The starting design is a 117-residue nanobody set against the ribosome-associated translation inhibitor RaiA from Rikenellaceae. The structures here are models, and every outcome is a prediction rather than a measured affinity. Numbering runs sequentially along each chain, not by an antibody scheme.

Target: MNVQIQSVKFDAGQQLLDFIQKKMDRLDRFVDERAGDVEVVLRLDPDSEKGNKVVVVSLHVPGSDIRVEERAFTFEEAIDNSMDVIKRQLEKAKAKFEK

Starting nanobody: QVQLQESGGGLVQPGGSLRLSCAASGSISSDYLMGWYRQAPGKQREPVAISTSVGIAFYAEPVKGRFTISRDNAQNKVYLQMNSLKPEDTAVYYCWLDEIATYGNSWGQGTQVTVSS

A model of the two together, with the target as the first chain:
Amino acid sequence: MNVQIQSVKFDAGQQLLDFIQKKMDRLDRFVDERAGDVEVVLRLDPDSEKGNKVVVVSLHVPGSDIRVEERAFTFEEAIDNSMDVIKRQLEKAKAKFEK
Amino acid sequence: QVQLQESGGGLVQPGGSLRLSCAASGSISSDYLMGWYRQAPGKQREPVAISTSVGIAFYAEPVKGRFTISRDNAQNKVYLQMNSLKPEDTAVYYCWLDEIATYGNSWGQGTQVTVSS
């Protein structure tokens, strides 16, 4: 899976970039390897009540444009939360069609 | 409580197209499924197309390639573009929403789609 990681007006450390790449490589299994590219945008927001680390994960699969935005105190947590949302929604939606 | 309002049903000829629209209002969690079920006379209600709140779409096998579900993120609307309609697509189409975290299933009142010469 090709992962495009963008950090808005800051430089993300290599350890964070490697973490994101590894997590997104596992995402491909949840979308049945239909995804082409994944875009991950990392942003720091000034509003810190729920954390100021914002992650937007976007991917294009045949028939769908997936976009999830999560906020947390670390980028790693926001990435993990994004993965959980996608996995949960995929599982629940697939179950509606399995009879 | 979530309220769903459908529109866009009607009578069309085989090979024709219709676009169904559904607006959701009320308090909705961020983790939900939204989409369309249909029920033909004498048959069980069946899923047609489902979109997750993050945009992942699923389709029943008989409609793949002909129907497209889409969403308006700003207005909590979902659309079903139905192309290449066949007489077997004749049914009442129901908008449906499932709030995954809160045990909430909501149904619209239904809109009739009739495909006939």
């Amino acid at each position: 899976m090709n992962v495009q990681i963008q950090s808005v007006k800051f430089d993300a450390g290599q350890q964070l970039l490697d973490f994101i790449q590894k997590k997104m490589d596992r995402l491909d299994r949840f979308v049945d390897e239909r995804a082409g590219d994944v875009e991950v945008v990392l942003r720091l927001d000034p509003d810190s009540e729920k954390g100021n680390k914002v992650v937007v994960v976007s991917l294009h699969v045949p028939g769908s444009d997936i976009r999830v935005e999560e906020r947390a105190f670390t980028f790693e947590e926001a990435i993990d939360n994004s993965m959980d949302v996608i996995k949960r929604q995929l599982e629940k939606a697939k179950a509606k069609f399995e009879k | 409580q979530v309220q769903l309002q459908e529109s866009g049903g009607g009578l069309v000829q085989p090979g024709g197209s219709l676009r169904l629209s559904c607006a959701a209002s009320g308090s909705i969690s961020s983790d939900y499924l939204m989409g369309w079920y249909r029920q033909a006379p004498g048959k069980q209600r069946e899923p047609v197309a489902i979109s997750t709140s993050v945009g992942i779409a699923f389709y029943a096998e008989p409609v793949k390639g002909r129907f497209t579900i889409s969403r308006d993120n700003a207005q909590n609307k979902v659309y079903l573009q139905m192309n290449s309609l066949k007489p077997e697509d004749t049914a009442v189409y129901y908008c449906w929403l499932d709030e995954i975290a809160t045990y909430g299933n909501s149904w619209g009142q239904g809109t009739q789609v009739t495909v006939s010469s």

The nanobody lies along a target helix running from Val85 to Phe97. From CDR1, Asp31 forms a salt bridge with target Arg88, and from CDR3, Asp98 pairs with target Lys96. CDR2 hydrogen-bonds to target Gln89, rests Ile56 and Phe58 on the helix, and reaches the adjacent strand, where binder Val54 and target Arg67 bond backbone to backbone.

## Trial 1: Positions 50 and 100

With p.Ile50Thr/p.Ile100Leu, predicted binding comes out about equal to that of the parent sequence, the best design so far. In CDR2, the smaller threonine keeps target Phe97 but no longer reaches Lys96. In CDR3, leucine keeps target Lys92 and lets go of Arg88. The lost contacts appear dispensable, but neither substitution is carried forward.

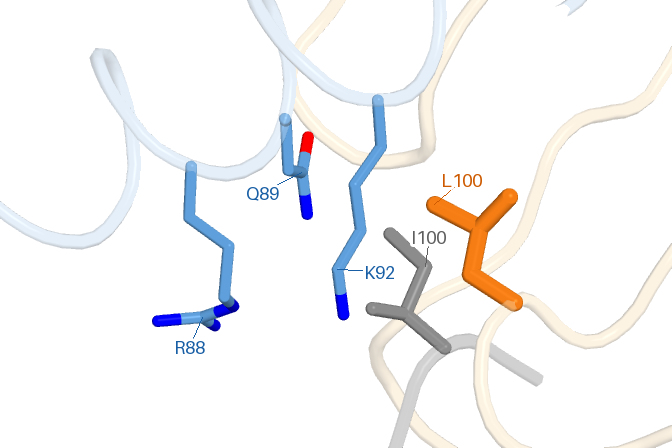
p.Ile100Leu near target Arg88, Gln89 and Lys92, with the old side chain gray, the new one orange and target residues blue. Only one of the repeated predictions is pictured each time, with dashes for its possible hydrogen bonds; some don't hold up in repeat predictions, and the text doesn't count them.

## Trial 2: Position 58

According to the structural model, p.Phe58Trp decreases binding. The CDR2 phenylalanine packs against target Leu90, Ala93, Lys94 and Phe97, whereas the tryptophan variant cannot be placed reliably. The larger indole may be too much for a space that suits a single ring. Phe58 stays.

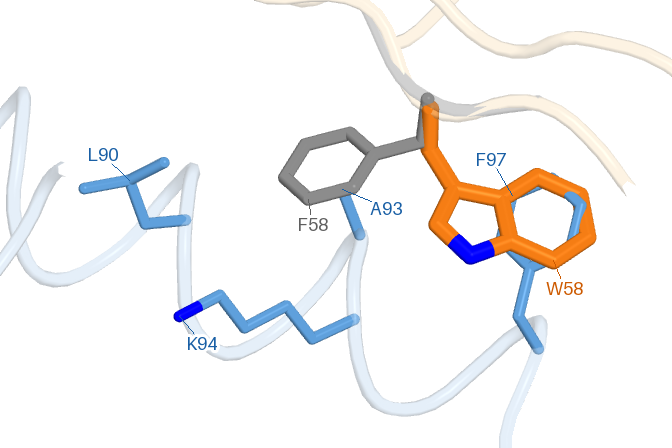
p.Phe58Trp laid onto the earlier pose, with target Leu90, Ala93, Lys94 and Phe97.

## Trial 3: Position 31

For the p.Asp31Glu variant, predicted binding improves greatly. Glutamate preserves the salt bridge to target Arg88 and the hydrogen bond to Gln89, and adds packing against Val85. Binder Ile100 also picks up target Gln89. The extra methylene plausibly lets the carboxylate meet its partners more comfortably while covering some nonpolar surface. This becomes the parent sequence.

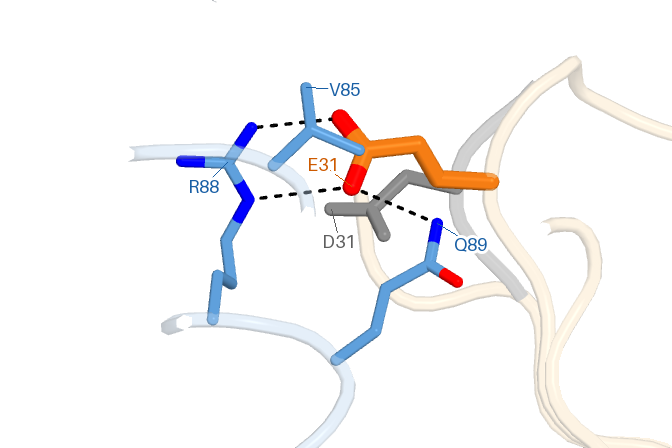
p.Asp31Glu beside target Val85, Arg88 and Gln89.

## Trial 4: Position 31

With p.Glu31Ile, binding is predicted to be far weaker, and no dependable pose emerges. Isoleucine could in principle pack on target Val85, but it can neither pair with Arg88 nor hydrogen-bond to Gln89. Nonpolar contact alone seems insufficient, and Glu31 is retained.

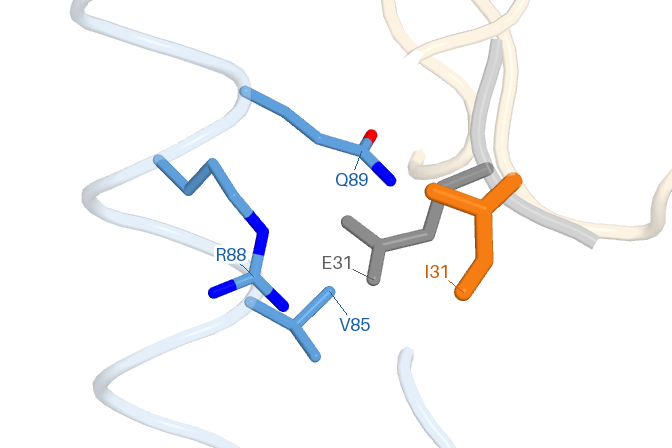
p.Glu31Ile laid onto the earlier pose, with target Val85, Arg88 and Gln89.

## Trial 5: Position 31

In the model, p.Glu31Arg sharply decreases binding, leaving the nanobody's placement uncertain. Where glutamate complements target Arg88, arginine would bring a second positive charge and more bulk. Repulsion in place of a salt bridge is the likely reason, and the substitution is dropped.

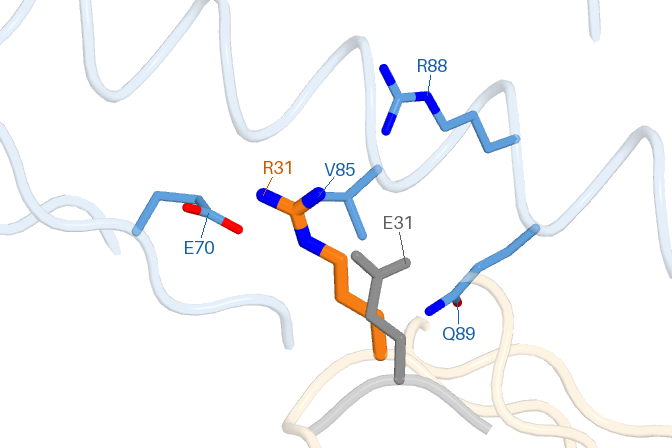
p.Glu31Arg with target Glu70, Val85, Arg88 and Gln89.

## Trial 6: Position 57

For p.Ala57Thr, binding probably improves. Alanine at this CDR2 position offers only a backbone hydrogen bond to target Ser64. Threonine keeps it and adds bonds to Ser64 and the backbone of Gly63, while binder Val54 gains packing on target Ile66. A short hydroxyl side chain seems well matched to this polar edge, and Thr57 joins the parent sequence.

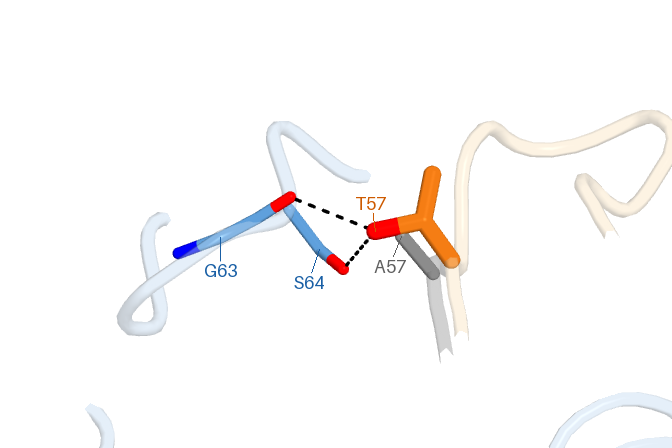
p.Ala57Thr next to target Gly63 and Ser64.

## Trial 7: Position 31

With p.Glu31Asp, modelled binding comes out weaker than for the parent sequence. Aspartate still engages target Arg88 and Gln89, but the packing on Val85 disappears. This reversal, now with Thr57 present, supports the idea that length matters as well as charge. Glutamate stays.

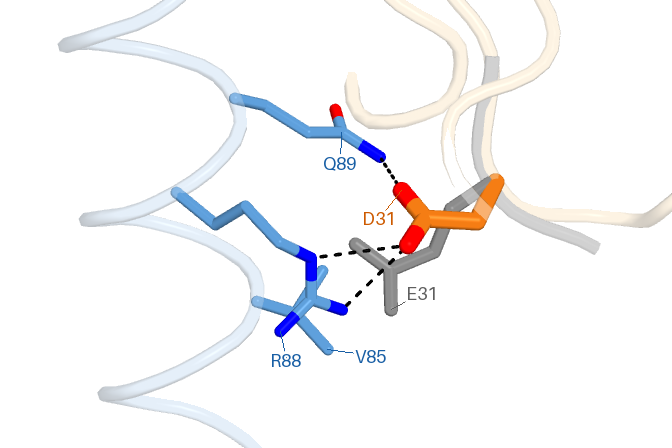
p.Glu31Asp beside target Val85, Arg88 and Gln89.

## Trial 8: Positions 32 and 101

The model has p.Tyr32Asn/p.Ala101Leu leaving binding essentially unaffected. Position 32 in CDR1 only grazes target Gln89, whether it holds tyrosine or asparagine. In CDR3, leucine reaches target Arg88, where alanine has no persistent contact. That addition brings no net gain in this pairing, so neither substitution is adopted.

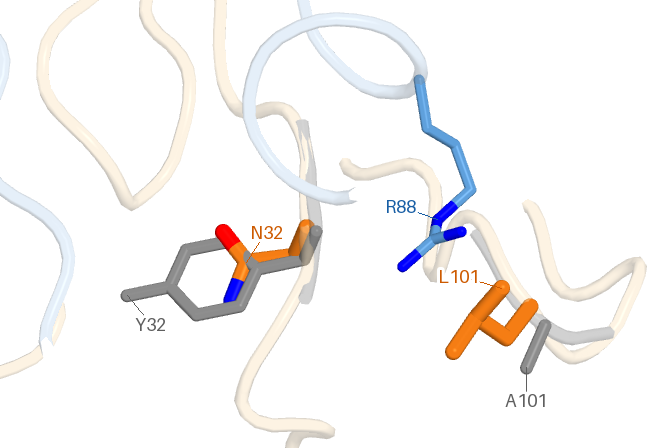
p.Tyr32Asn/p.Ala101Leu, with target Arg88.

## Trial 9: Position 52

For the p.Thr52Val variant, predicted binding deteriorates severely, with no reliable pose. Thr52 in CDR2 both packs against target Gln89 and hydrogen-bonds to it. Valine has nearly the same shape, with a methyl in place of the hydroxyl, so the missing hydrogen bond is the natural suspect. Thr52 is kept.

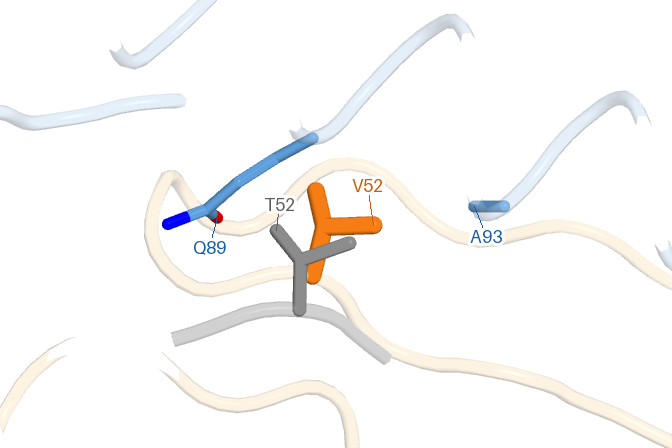
p.Thr52Val laid onto the earlier pose, with target Gln89 and Ala93.

## Trial 10: Positions 55 and 56

With p.Gly55Lys/p.Ile56Val, computed binding comes out far weaker, and the complex is poorly defined. Binder Gly55 skims target Ser64, Asp65 and Ile66, while Ile56 packs on Ile66, Ile86, Gln89 and Leu90. Lysine may crowd the strand or strain the CDR2 turn, and valine may underfill the space beside the helix. Their effects cannot be separated, and both are discarded.

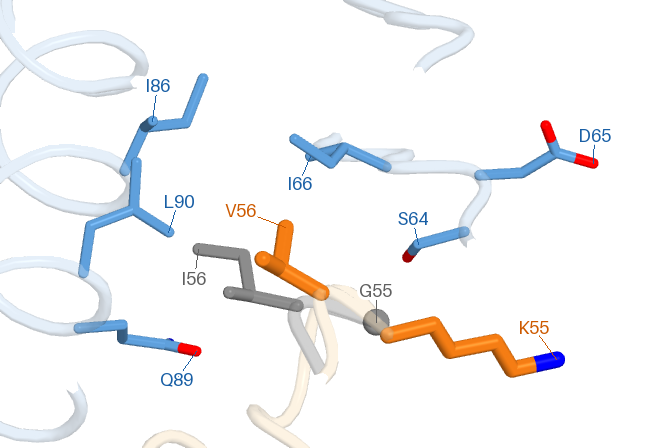
p.Gly55Lys/p.Ile56Val with target Ser64, Asp65, Ile66, Ile86, Gln89 and Leu90.

## Trial 11: Position 29

According to the structural model, p.Ser29Pro makes little difference to binding. Neither residue holds a lasting contact with the target, and this part of CDR1 apparently tolerates proline's restricted backbone. The parent sequence keeps serine.

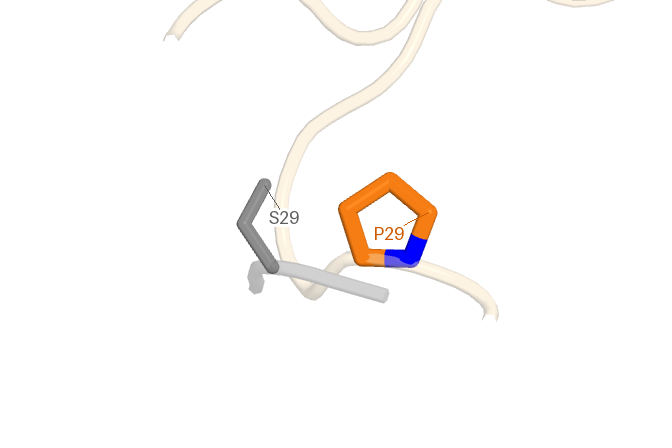
p.Ser29Pro, with no target residue close enough to be drawn.

## Trial 12: Position 100

For p.Ile100Leu alone, binding probably persists about unchanged. Isoleucine lies against target Arg88, Gln89 and Lys92, and leucine against Lys92 only. As in the first trial, the exact branching of this hydrophobic side chain seems to matter little. Ile100 remains.

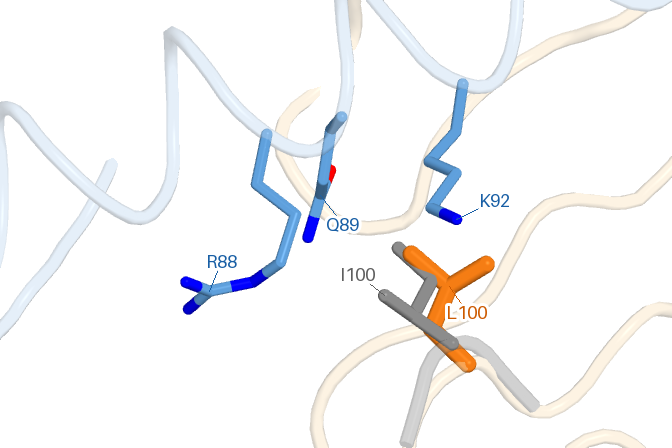
p.Ile100Leu near target Arg88, Gln89 and Lys92.

## Trial 13: Positions 33 and 100

With p.Leu33Trp/p.Ile100Glu, predicted binding is far weaker, and the model settles on no convincing arrangement. Leu33 in CDR1 sits against target Lys92, Ala93 and Lys96, where tryptophan may not fit. Glutamate at 100 might seem suited to target Arg88 and Lys92, but it sacrifices isoleucine's nonpolar packing. Either could be responsible, and neither is kept.

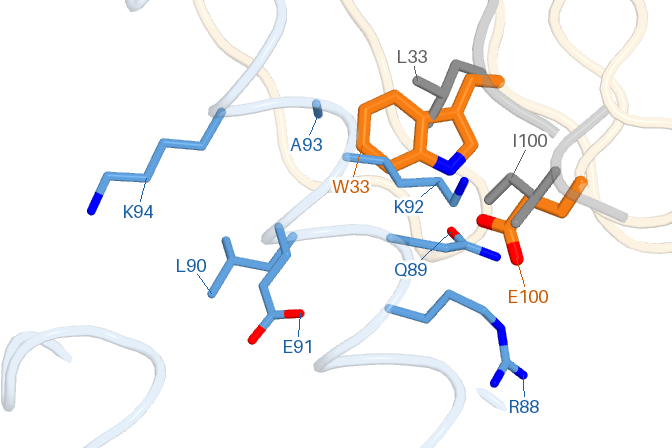
p.Leu33Trp/p.Ile100Glu laid onto the earlier pose, with the target stretch from Arg88 to Lys94.

## Trial 14: Positions 57 and 100

In the model, p.Thr57Leu/p.Ile100Gln decreases binding. Leucine merely packs on target Ser64, giving up threonine's hydrogen bonds, and glutamine trades isoleucine's packing for a hydrogen bond to target Lys92. Binder Glu31 also loses target Val85 and now packs on Gln89 instead of bonding to it. The decline fits the earlier benefit of Thr57, though it cannot be pinned on one position. The parent sequence stands.

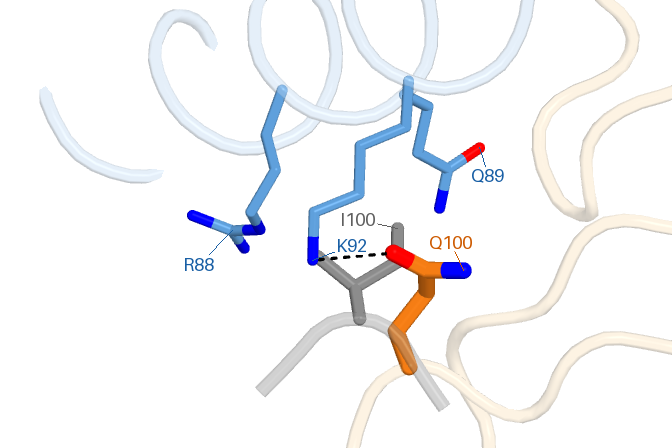
p.Ile100Gln near target Arg88, Gln89 and Lys92.

## Trial 15: Positions 31 and 59

For the p.Glu31Ser/p.Tyr59Gly variant, predicted binding deteriorates steeply, and its position on the target is unresolved. Serine lacks the charge and reach that glutamate brings to target Arg88 and Val85. Binder Tyr59 only brushes target Phe97, but glycine there could loosen the end of CDR2. Earlier trials make position 31 a suspect without clearing 59. Both substitutions are set aside.

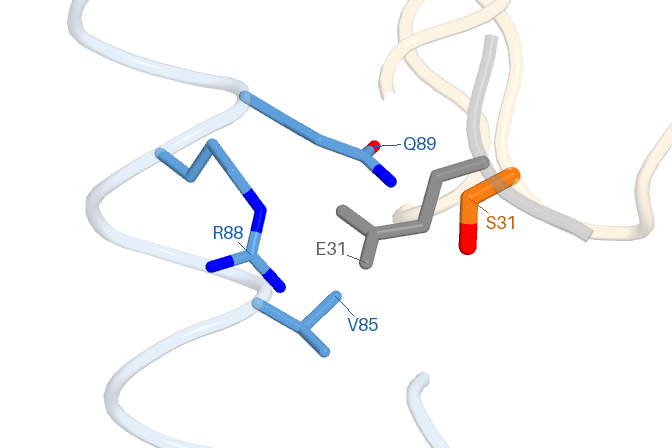
p.Glu31Ser laid onto the earlier pose, with target Val85, Arg88 and Gln89.

## Trial 16: Positions 56 and 101

With p.Ile56Phe/p.Ala101Leu, predicted binding comes out stronger than for the parent sequence. Phenylalanine retains target Ile66, Ile86 and Leu90, gives up Gln89 and reaches Leu59, suggesting a fuller fit in the hydrophobic groove between helix and sheet. Leu101 again packs on target Arg88, while binder Glu31 loses its hydrogen bond to target Gln89. Leu101 brought no gain alongside Asn32, which hints at Phe56, but Phe56 is never tested alone. Both are carried forward.

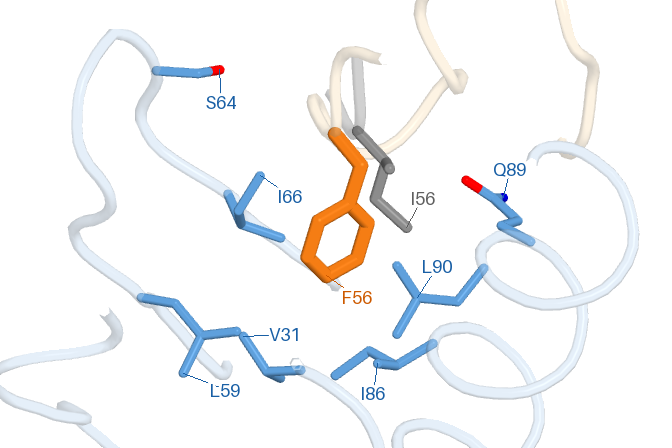
p.Ile56Phe among target Val31, Leu59, Ser64, Ile66, Ile86, Gln89 and Leu90.

## Trial 17: Positions 55 and 56

According to the structural model, p.Gly55Ile/p.Phe56Arg greatly decreases binding, and no trustworthy pose is found. Binder Gly55 now makes a backbone hydrogen bond to target Ser64, which a branched side chain could disturb. Arginine would put a charge among the target leucines and isoleucines that surround Phe56. Both explanations are plausible, and the pair is dropped.

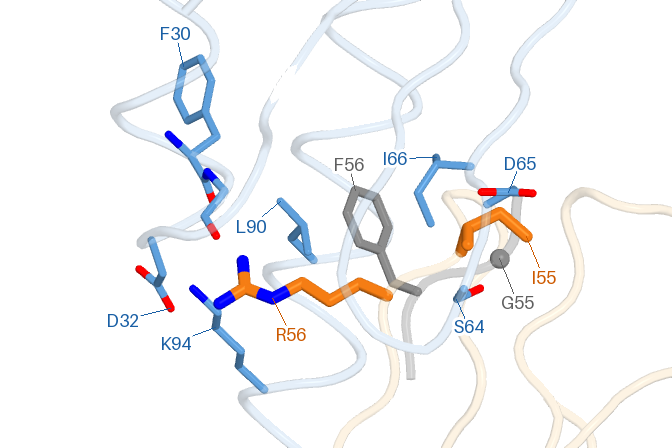
p.Gly55Ile/p.Phe56Arg laid onto the earlier pose, with target residues including Ser64, Asp65, Ile66 and Leu90.

## Trial 18: Positions 52 and 100

For p.Thr52Lys/p.Ile100Val, binding probably deteriorates drastically, with the docking left uncertain. Lysine puts a long, charged chain where threonine fits against target Gln89, and valine shortens the side chain lying on target Arg88, Gln89 and Lys92. Position 52 has already proved sensitive, although valine may contribute. Neither is retained.

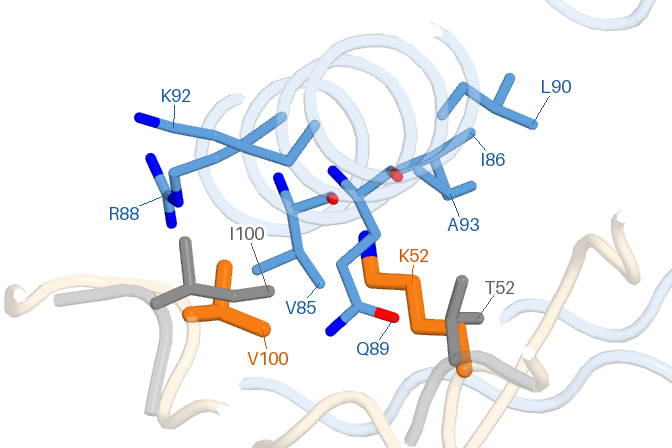
p.Thr52Lys/p.Ile100Val laid onto the earlier pose, with target residues including Arg88, Gln89, Lys92 and Ala93.

## Trial 19: Position 52

With p.Thr52Asn, modelled binding comes out far weaker, again without a secure pose. Asparagine can form hydrogen bonds, but its amide differs from threonine's hydroxyl in reach and geometry. Taken with valine and lysine, this suggests that target Gln89 needs both a compact shape and a well-placed polar group here. Thr52 stays.

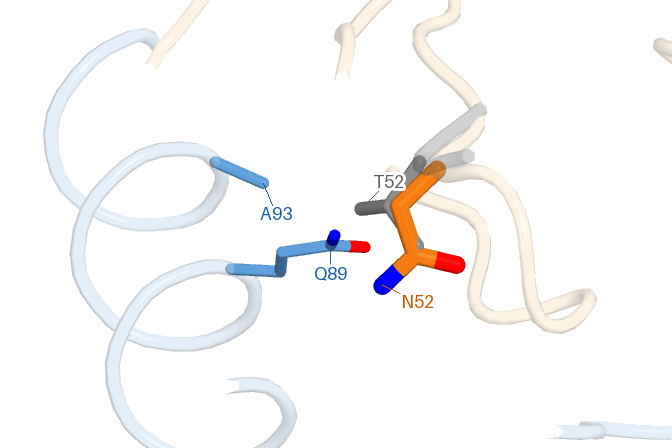
p.Thr52Asn laid onto the earlier pose, with target Gln89 and Ala93.

## The resulting design

The best design overall comes from trial 16 and carries p.Asp31Glu/p.Ile56Phe/p.Ala57Thr/p.Ala101Leu. Its interface is modelled with confidence, and it is predicted to bind far better than the starting nanobody.

Final nanobody: QVQLQESGGGLVQPGGSLRLSCAASGSISSEYLMGWYRQAPGKQREPVAISTSVGFTFYAEPVKGRFTISRDNAQNKVYLQMNSLKPEDTAVYYCWLDEILTYGNSWGQGTQVTVSS

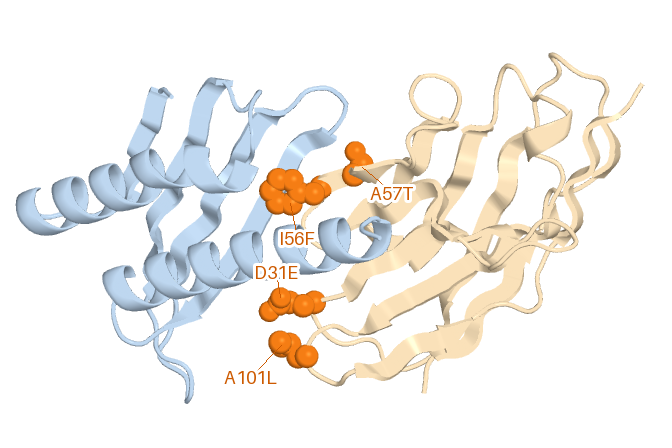
The whole final complex, with the target pale blue, the binder pale orange and the side chains that differ from the start as orange spheres.

## What this target wants

The predictions favor an acid at binder position 31, preferably glutamate, which pairs with target Arg88 and reaches Val85. They favor threonine at 52 against target Gln89, and hydrophobic CDR2 side chains of the appropriate size: phenylalanine at 56 between helix and sheet, and phenylalanine rather than tryptophan at 58. Threonine helps at 57 when introduced, although its hydrogen bonds are not among the final model's contacts.

Binder Leu33 and Gly55 are best left alone, with the caveat that they are only ever changed in pairs. Position 100 accepts isoleucine or leucine, and Leu101 adds packing of uncertain value. The backbone bond from binder Val54 to target Arg67 and the salt bridge from binder Asp98 to target Lys96 appear in both the starting and final models but go untested. Positions 29, 32 and 50 tolerate the changes tried. The predictions argue against removing or reversing the charge at 31, replacing Thr52 even conservatively, and crowding or charging the tip of CDR2.